Tuning a nanobody against a STAS domain-containing protein

The starting design is a 126-residue nanobody modelled against a STAS domain-containing protein from a Calditrichota bacterium.

Target sequence: MEYRSEVKDGILHIHISGNIIFEETADFSRYLDSLLTEEFSAAVLNFSGVTGITSSAIGAVIDFHQKLTAKGRTMRIEGMSEKAYSVFKYFKLDQLFPIER

Starting nanobody: QVQLVESGGGLVQAGDSLRLSCAASGRTSDISEMAWFRQAPGKEREFVAAIFIKSDFTYYADSVRGRFTISKDNAKNTVNLRMNSLKSEDTAIYYCAAIPRGIFTRSYKEEDYDYWGQGTQVTVSS

This is the structural model for those sequences.
């Protein structure tokens, strides 16, 4: 897993690459949580480099969204594959935050 | 605008421990992440460990996981690398590196680092 994030103009851009399998979920959550100390009003998760995602990783994304919302911040996802998008939509997560393919 | 100075290198025996320090000076508010890299003779420079300055998030190369610990002392603007159970393959020049504010990586790539120290030699004899 590789992560790269940048805060620009009050927006946190998070670029995620690799396969987010069960063994990687704790690290993924720790990385996302580490960014909460930064100053931003919105987060954009770019999934264009994501080759696979498990239910545990989806849970980590939901948890991150809840933490952002608790501080009055927004979240959206971009670059999601058709396969990953179908899974998120099945769980109605597109009703919690915007998702772009 | 940022200067990084490594210290604590030296000659040790296999199995020994050693502690490296990296002191940051200048515009240290411009730093979001600091890391250690190393370069052995005849090899390319490789990632060792990194730490985020505000959140204490850490990550390690597989070759050092469980043996090396990166930590920070915010009062001294210093990042430390405690190296336990040293092996001959740990022999290298160890470099401190830093990433500008607003950028946070977990990628192991030296290309992401803008600021570099001059390095400190660690030699592990058998």
């Amino acid at each position: 897993m590789e992560y790269r994030s940048e805060v620009k103009d009050g927006i946190l851009h998070i670029h995620i690459s690799g396969n987010i399998i069960f063994e990687e979920t704790a690290d993924f959550s720790r990385y996302l949580d580490s960014l909460l100390t930064e100053e931003f009003s919105a987060a954009v998760l770019n999934f264009s480099g994501v080759t696979g995602i498990t239910s545990s990783a989806i849970g980590a994304v939901i948890d991150f969204h809840q933490k952002l919302t608790a501080k009055g911040r927004t979240m959206r996802i971009e670059g999601m594959s058709e396969k990953a998008y179908s899974v998120f939509k099945y769980f109605k997560l597109d009703q919690l935050f915007p998702i772009e393919r | 605008q940022v200067q990084l100075v490594e210290s604590g290198g030296g000659l040790v025996q296999a199995g020994d421990s050693l502690r490296l320090s990296c002191a940051a000076s200048g515009r240290t508010s411009d730093i979001s992440e600091m890391a250690w890299f190393r370069q052995a003779p005849g090899k390319e420079r490789e990632f060792v460990a990194a730490i985020f300055i505000k959140s204490d998030f850490t990550y390690y190369a597989d070759s050092v996981r469980g043996r090396f610990t990166i930590s920070k002392d915010n009062a001294k603007n210093t990042v430390n690398l405690r190296m336990n159970s040293l092996k001959s393959e740990d022999t290298a020049i160890y470099y401190c590196a830093a990433i500008p504010r607003g950028i946070f990586t977990r990628s192991y790539k030296e290309e992401d680092y803008d600021y570099w120290g001059q390095g400190t030699q660690v030699t592990v004899s058998s």

Residues are numbered sequentially along each chain, without an antibody numbering scheme. All structures and outcomes here are computed predictions, and none has been tested experimentally.

The nanobody uses two loops. Its CDR3 runs beside the target's first strand, with G102, F104 and R106 forming backbone hydrogen bonds to target V7, S5 and Y3, respectively. Its CDR2 rests on a neighboring helix, where F52, S55 and F57 cover a patch formed by target R30, Y31 and S34. Each step makes one or more swaps in the parent sequence, meaning the best nanobody so far.

The first step is S107→H in CDR3, where the serine lies against target E2. Owing to this swap, the complex is predicted to weaken sharply. No reliable pose emerges, so the histidine's contacts are unknown, but its ring may be too bulky this close to the target strand. The serine stays.

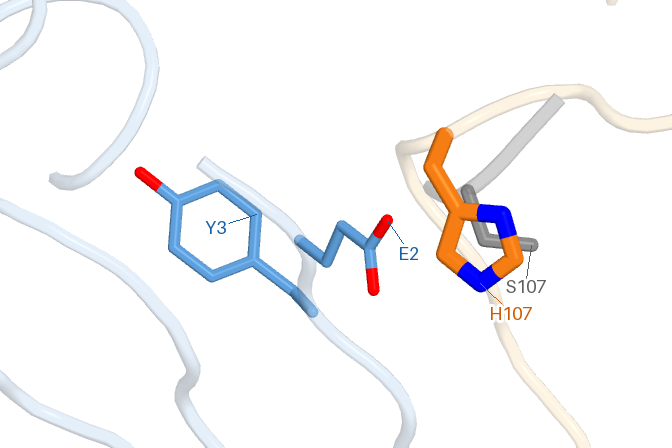
S107→H beside target E2 and Y3, with the old side chain gray, the new one orange and target residues blue. These views use one predicted model apiece and draw its polar contacts as dashes; the discussion ignores those that don't recur across predictions.

Next, I103→A shortens a CDR3 side chain that packs against target E6. Against the parent sequence, it likely loses on binding by a wide margin. The model cannot place this variant confidently. Isoleucine offers more packing surface than alanine and favors an extended backbone, and both may help hold the loop along the strand. I103 is retained.

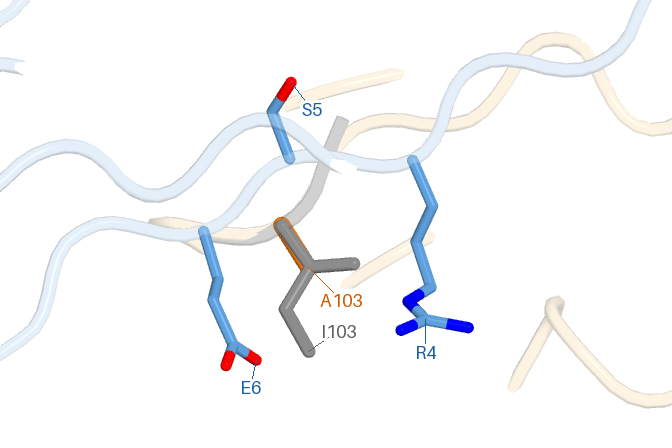
I103→A with target R4, S5 and E6.

F57→Y adds a hydroxyl to the CDR2 ring that sits on target R30, Y31 and S34. For this swap, the model expects binding to rise. The tyrosine keeps those contacts and also reaches target D27, packing against it and forming a hydrogen bond. The gain plausibly comes from adding a polar partner for the aspartate without giving up any aromatic packing. Y57 joins the parent sequence.

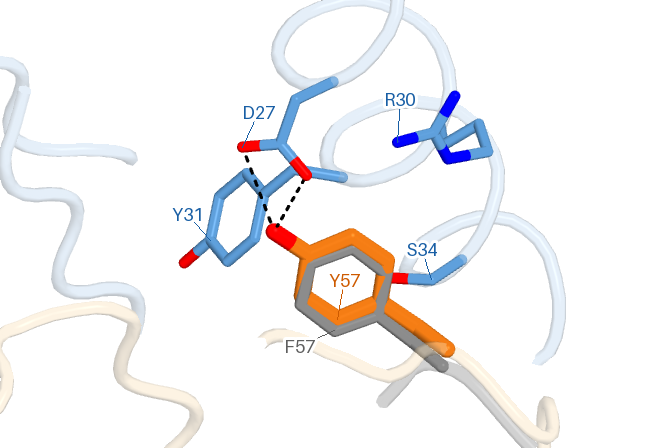
F57→Y among target D27, R30, Y31 and S34.

R106→N changes a well-connected CDR3 residue. Besides pairing with the backbone of target Y3, the arginine hydrogen-bonds to the backbone of M1, packs on Y3, D27 and Y31, and forms a salt bridge with D27. With this swap, the predicted complex weakens greatly and has no dependable pose. Asparagine is short and neutral, so it probably cannot link the strand to the helix as arginine does. The swap is dropped.

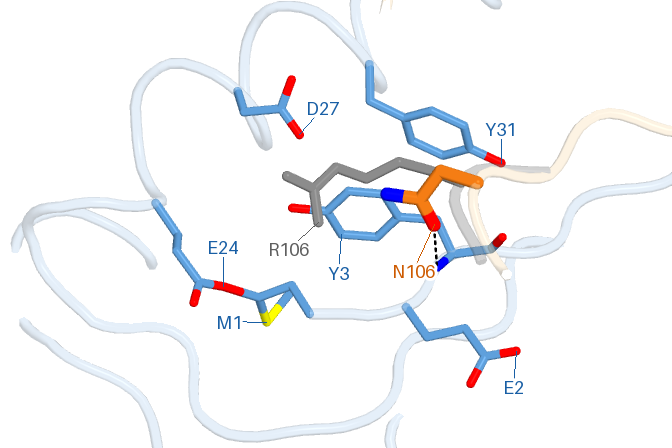
R106→N near target M1, Y3, D27 and Y31.

The following step combines F52→N/K54→R/T105→V/Y108→F. In CDR2, F52 packs on target Y31 and S34, while K54 hydrogen-bonds to the backbone of T37 and forms a salt bridge with E38. In CDR3, T105 only grazes target Y3, R4 and Y31, and Y108 has no consistent contact. Against the parent sequence, the set likely loses heavily on binding. No convincing pose is found. Removing the F52 ring from the helix is one possible cause, but four simultaneous swaps cannot be told apart. The set is discarded.

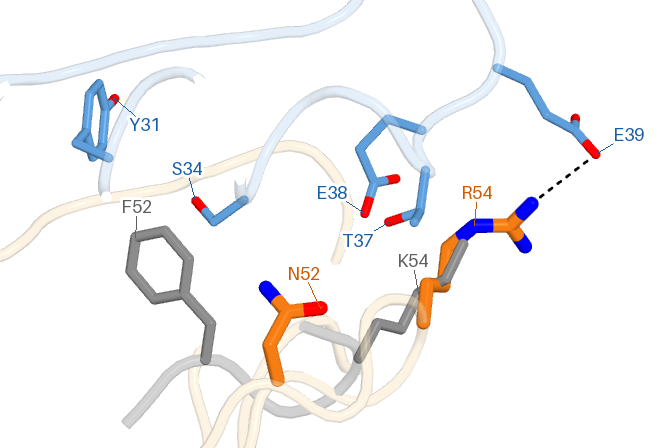
K54→R and F52→N near target Y31, S34, T37 and E38.

T105→V is then tried alone, at the threonine that brushes target Y3, R4 and Y31. The model expects binding to rise. Valine has nearly the same shape, with a methyl in place of the hydroxyl, and it packs against target R4. A nonpolar group may sit better along the hydrocarbon stem of that arginine. V105 is carried forward, a reminder that a losing combination can hide a useful swap.

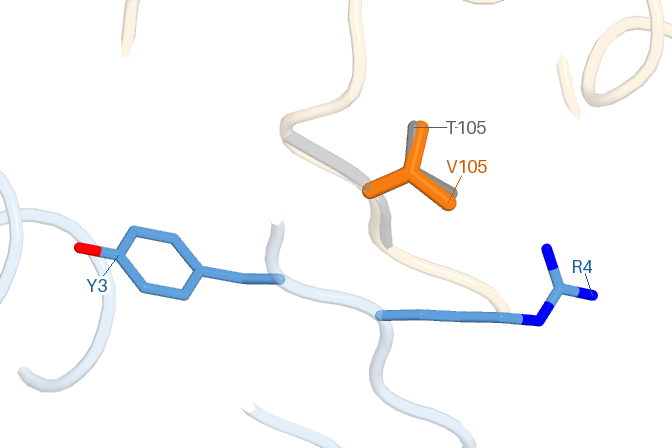
T105→V beside target Y3 and R4.

F104→Q puts a polar side chain in the middle of the CDR3 contact. The phenylalanine packs on target L35 and E38, and its backbone hydrogen-bonds to S5 and Y31. Owing to this swap, the modelled complex becomes much weaker. Glutamine keeps both backbone bonds and adds a hydrogen bond to E38, but the packing disappears and the pose shifts. Nanobody G102 also loses its bond to target V7, and I103 its contact with E6. One new hydrogen bond seems a poor trade for a hydrophobic anchor, and the parent sequence is unchanged.

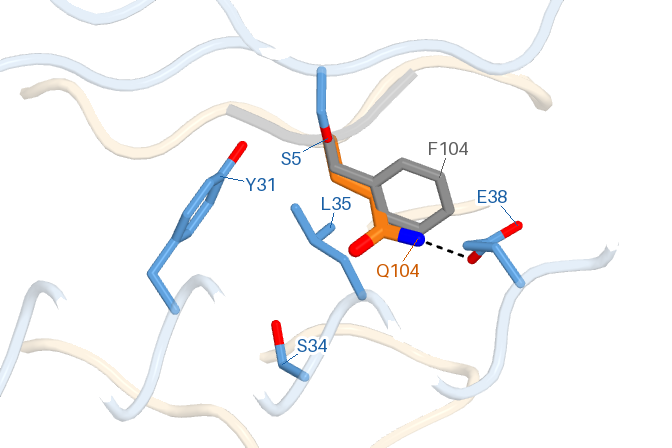
F104→Q with target S5, Y31, L35 and E38.

K54→R now gets a step of its own, replacing the lysine that forms a salt bridge with target E38. Against the parent sequence, it likely ties on binding. The arginine keeps the bridge, and its backbone hydrogen-bonds to target T37, without a clear benefit. Either positive side chain appears to serve, and the lysine stays in place.

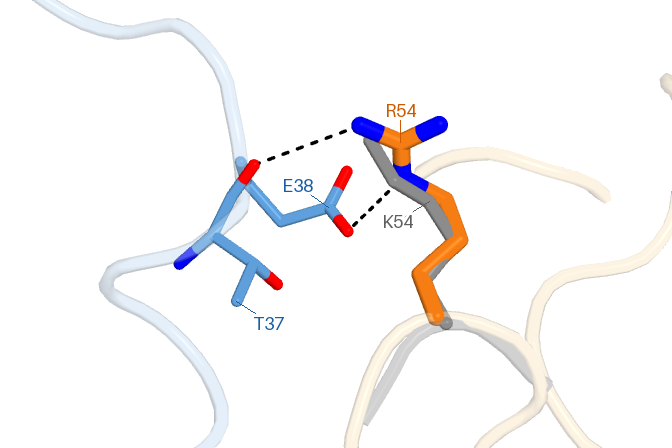
K54→R next to target T37 and E38.

S55→G/T58→I/F104→L/R106→L alters both loops. S55 rests on target S34, and T58 only skims R30. F104 packs on target L35 and E38, while R106 contacts M1, Y3, D27 and Y31. For this set, the model expects binding to fall steeply, and it offers no trustworthy pose. Losing the salt bridge from R106 to D27 is a reasonable suspect, given the asparagine result, though this step does not isolate it. The set is rejected.

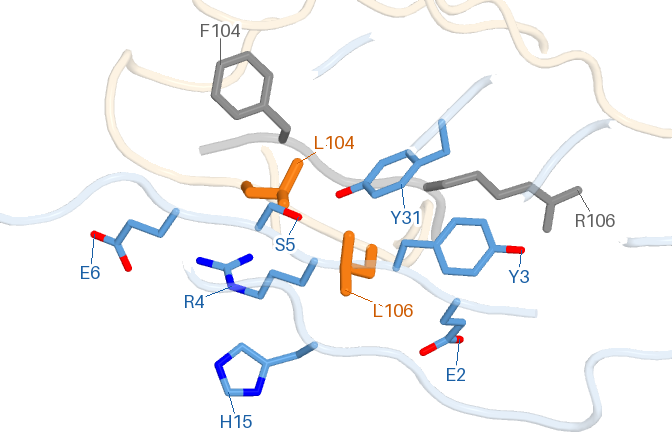
R106→L and F104→L laid onto the parent's pose, near target Y3, R4, S5 and Y31.

K54→R/F104→L/K109→R/D112→E preserves the charge or hydrophobic character of each position. K54, K109 and D112 form salt bridges with target E38, E2 and R4, respectively, and F104 packs on L35 and E38. Owing to these swaps, the complex is predicted to strengthen. All three bridges persist, R109 adds packing on target E2, and L104 keeps the phenylalanine's packing partners and backbone bonds. Longer side chains at 109 and 112 may reach their partners more easily, but no single swap can take the credit, and K54→R alone was a tie. All four enter the parent sequence.

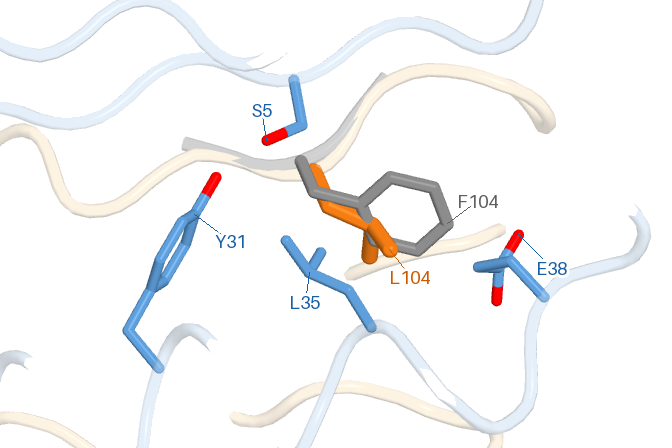
F104→L with target S5, Y31, L35 and E38.

R106→W tries a large aromatic in place of the arginine that bonds to target M1 and D27 and lies on Y3 and Y31. Against the parent sequence, it likely loses badly on binding. The pose becomes uncertain. Tryptophan could in principle pack against tyrosines, but it is rigid and uncharged. Together with asparagine, it suggests that neither bulk nor polarity alone replaces a long, positive side chain. R106 remains.

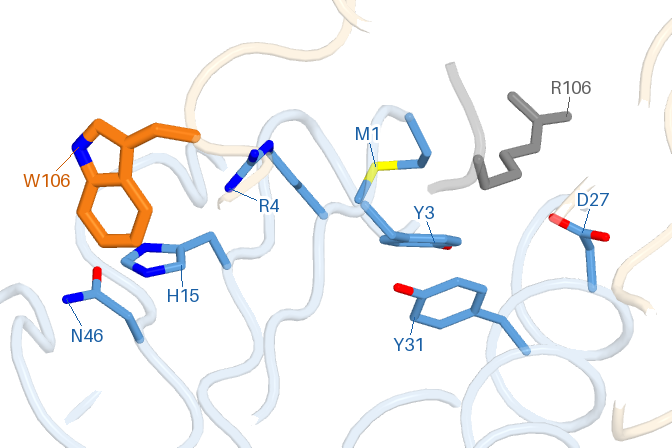
R106→W laid onto the parent's pose, near target M1, Y3, D27 and Y31.

G102→S/L104→H/R106→S/R109→K falls entirely within CDR3. G102 pairs with the backbone of target V7, L104 packs on L35 and E38, and R106 and R109 form salt bridges with D27 and E2. The model expects binding to drop a long way, and no firm pose results. The set makes position 104 more polar and removes the charge at 106, resembling earlier losses, but the share of each swap is unknown. None is adopted.

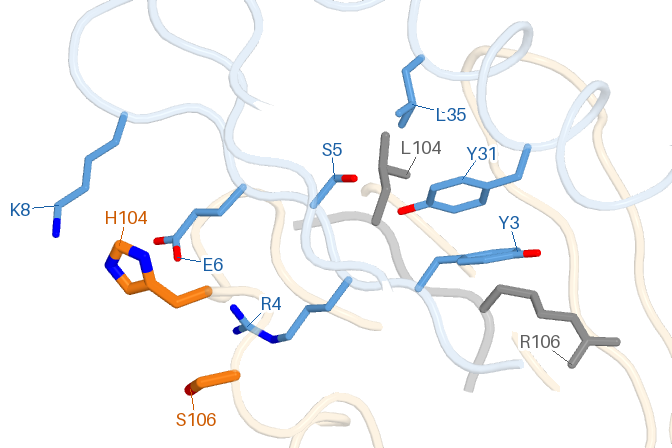
L104→H and R106→S laid onto the parent's pose, near target Y3, S5, Y31 and L35.

L104→N replaces the leucine on target L35 and E38 with an amide of similar size. With this swap, the predicted complex is far weaker, and the nanobody cannot be placed reliably. As with glutamine, the likely problem is a polar group where the target presents a hydrophobic surface. Leucine is kept.

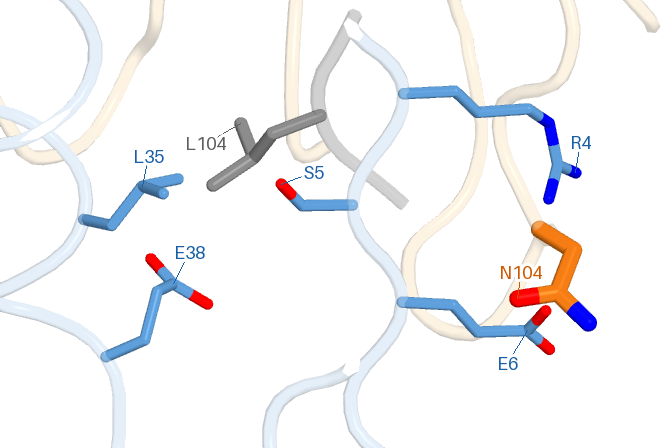
L104→N laid onto the parent's pose, near target S5, L35 and E38.

S55→R enlarges the small CDR2 residue that touches target S34. Against the parent sequence, it likely loses a great deal on binding. There is no dependable pose to inspect, but arginine may crowd the helix or bring its charge too near target R30. The parent sequence keeps S55.

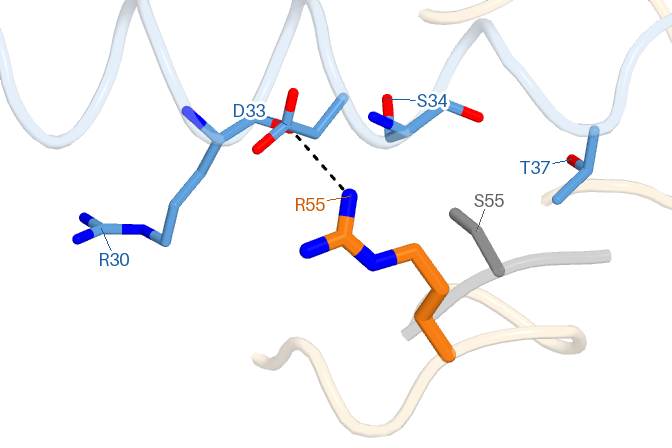
S55→R near target R30, D33, S34 and T37.

Y57→D exchanges the ring that covers target D27, R30, Y31 and S34 for a short acid. For this swap, the model expects binding to fall markedly. The aspartate forms a salt bridge with R30 and still packs on R30 and S34, but it loses Y31 and D27. Elsewhere, nanobody S107 gains a contact with target E2, while R106 loses its bond to M1 and sits close to the like charge of R30. The new bridge apparently cannot make up for the missing ring and these disturbances, so tyrosine stays.

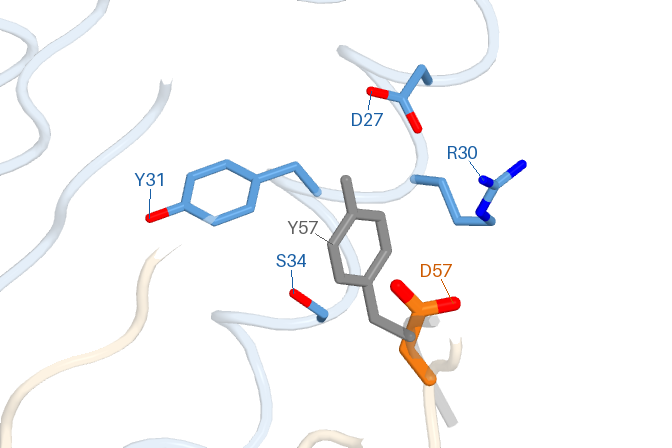
Y57→D among target D27, R30, Y31 and S34.

S55→R/G102→V/R106→G/E112→L changes the residues that meet target S34 and V7, along with those that form salt bridges to D27 and R4. Owing to these swaps, the complex is predicted to weaken severely, with no credible pose. S55→R was already a large loss alone, and two salt bridges are removed as well, so little can be concluded about G102→V or E112→L individually. The set is not kept.

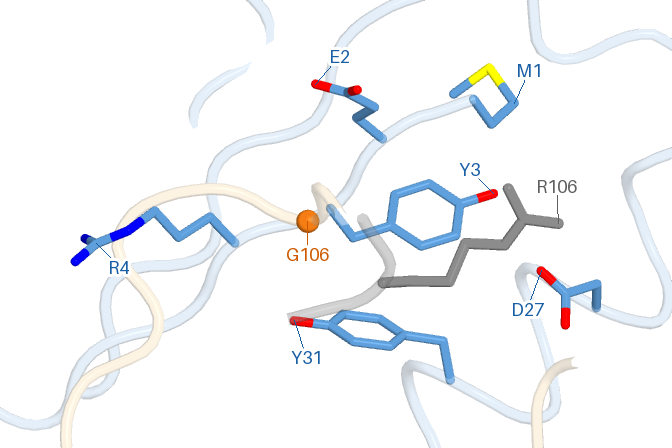
R106→G laid onto the parent's pose, near target M1, Y3, D27 and Y31.

The best design overall carries K54→R/F57→Y/F104→L/T105→V/K109→R/D112→E. It is predicted to bind far better than the starting nanobody, and its modelled interface is confident.

Final nanobody: QVQLVESGGGLVQAGDSLRLSCAASGRTSDISEMAWFRQAPGKEREFVAAIFIRSDYTYYADSVRGRFTISKDNAKNTVNLRMNSLKSEDTAIYYCAAIPRGILVRSYREEEYDYWGQGTQVTVSS

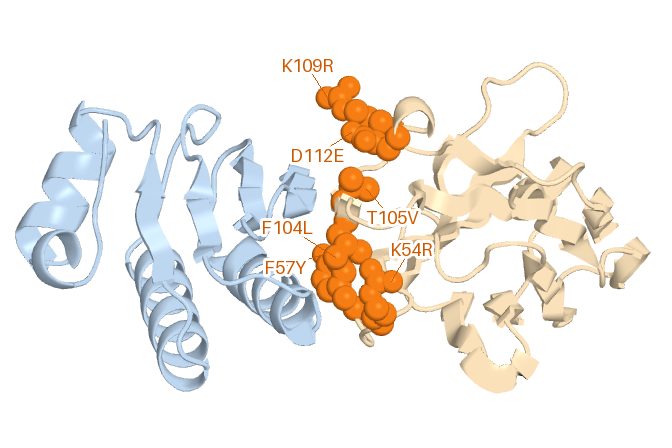
The final complex, with the target pale blue, the nanobody pale orange and the side chains that differ from the start as orange spheres.

Against this target, the predictions favor a CDR3 that pairs with the first strand through the backbones of positions 102, 104 and 106. Along that stretch they favor isoleucine at 103 against target E6, leucine or phenylalanine at 104 against L35, and valine at 105 against R4. Arginine at 106 appears central, linking the strand to target D27 and Y31, and every variant lacking it fares far worse. On the helix, tyrosine is preferred at 57, where it both packs and hydrogen-bonds to D27. F52 shares that patch, though it is never changed alone.

Around this core, the best design matches the target's charges, with positive residues at 54 and 109 facing E38 and E2 and an acid at 112 facing R4. The predictions argue against bulky replacements for the serines at 55 and 107, trimming 103 to alanine, polar side chains at 104, and giving up the ring at 57 for a salt bridge. They reward modest swaps that preserve existing packing and add to it.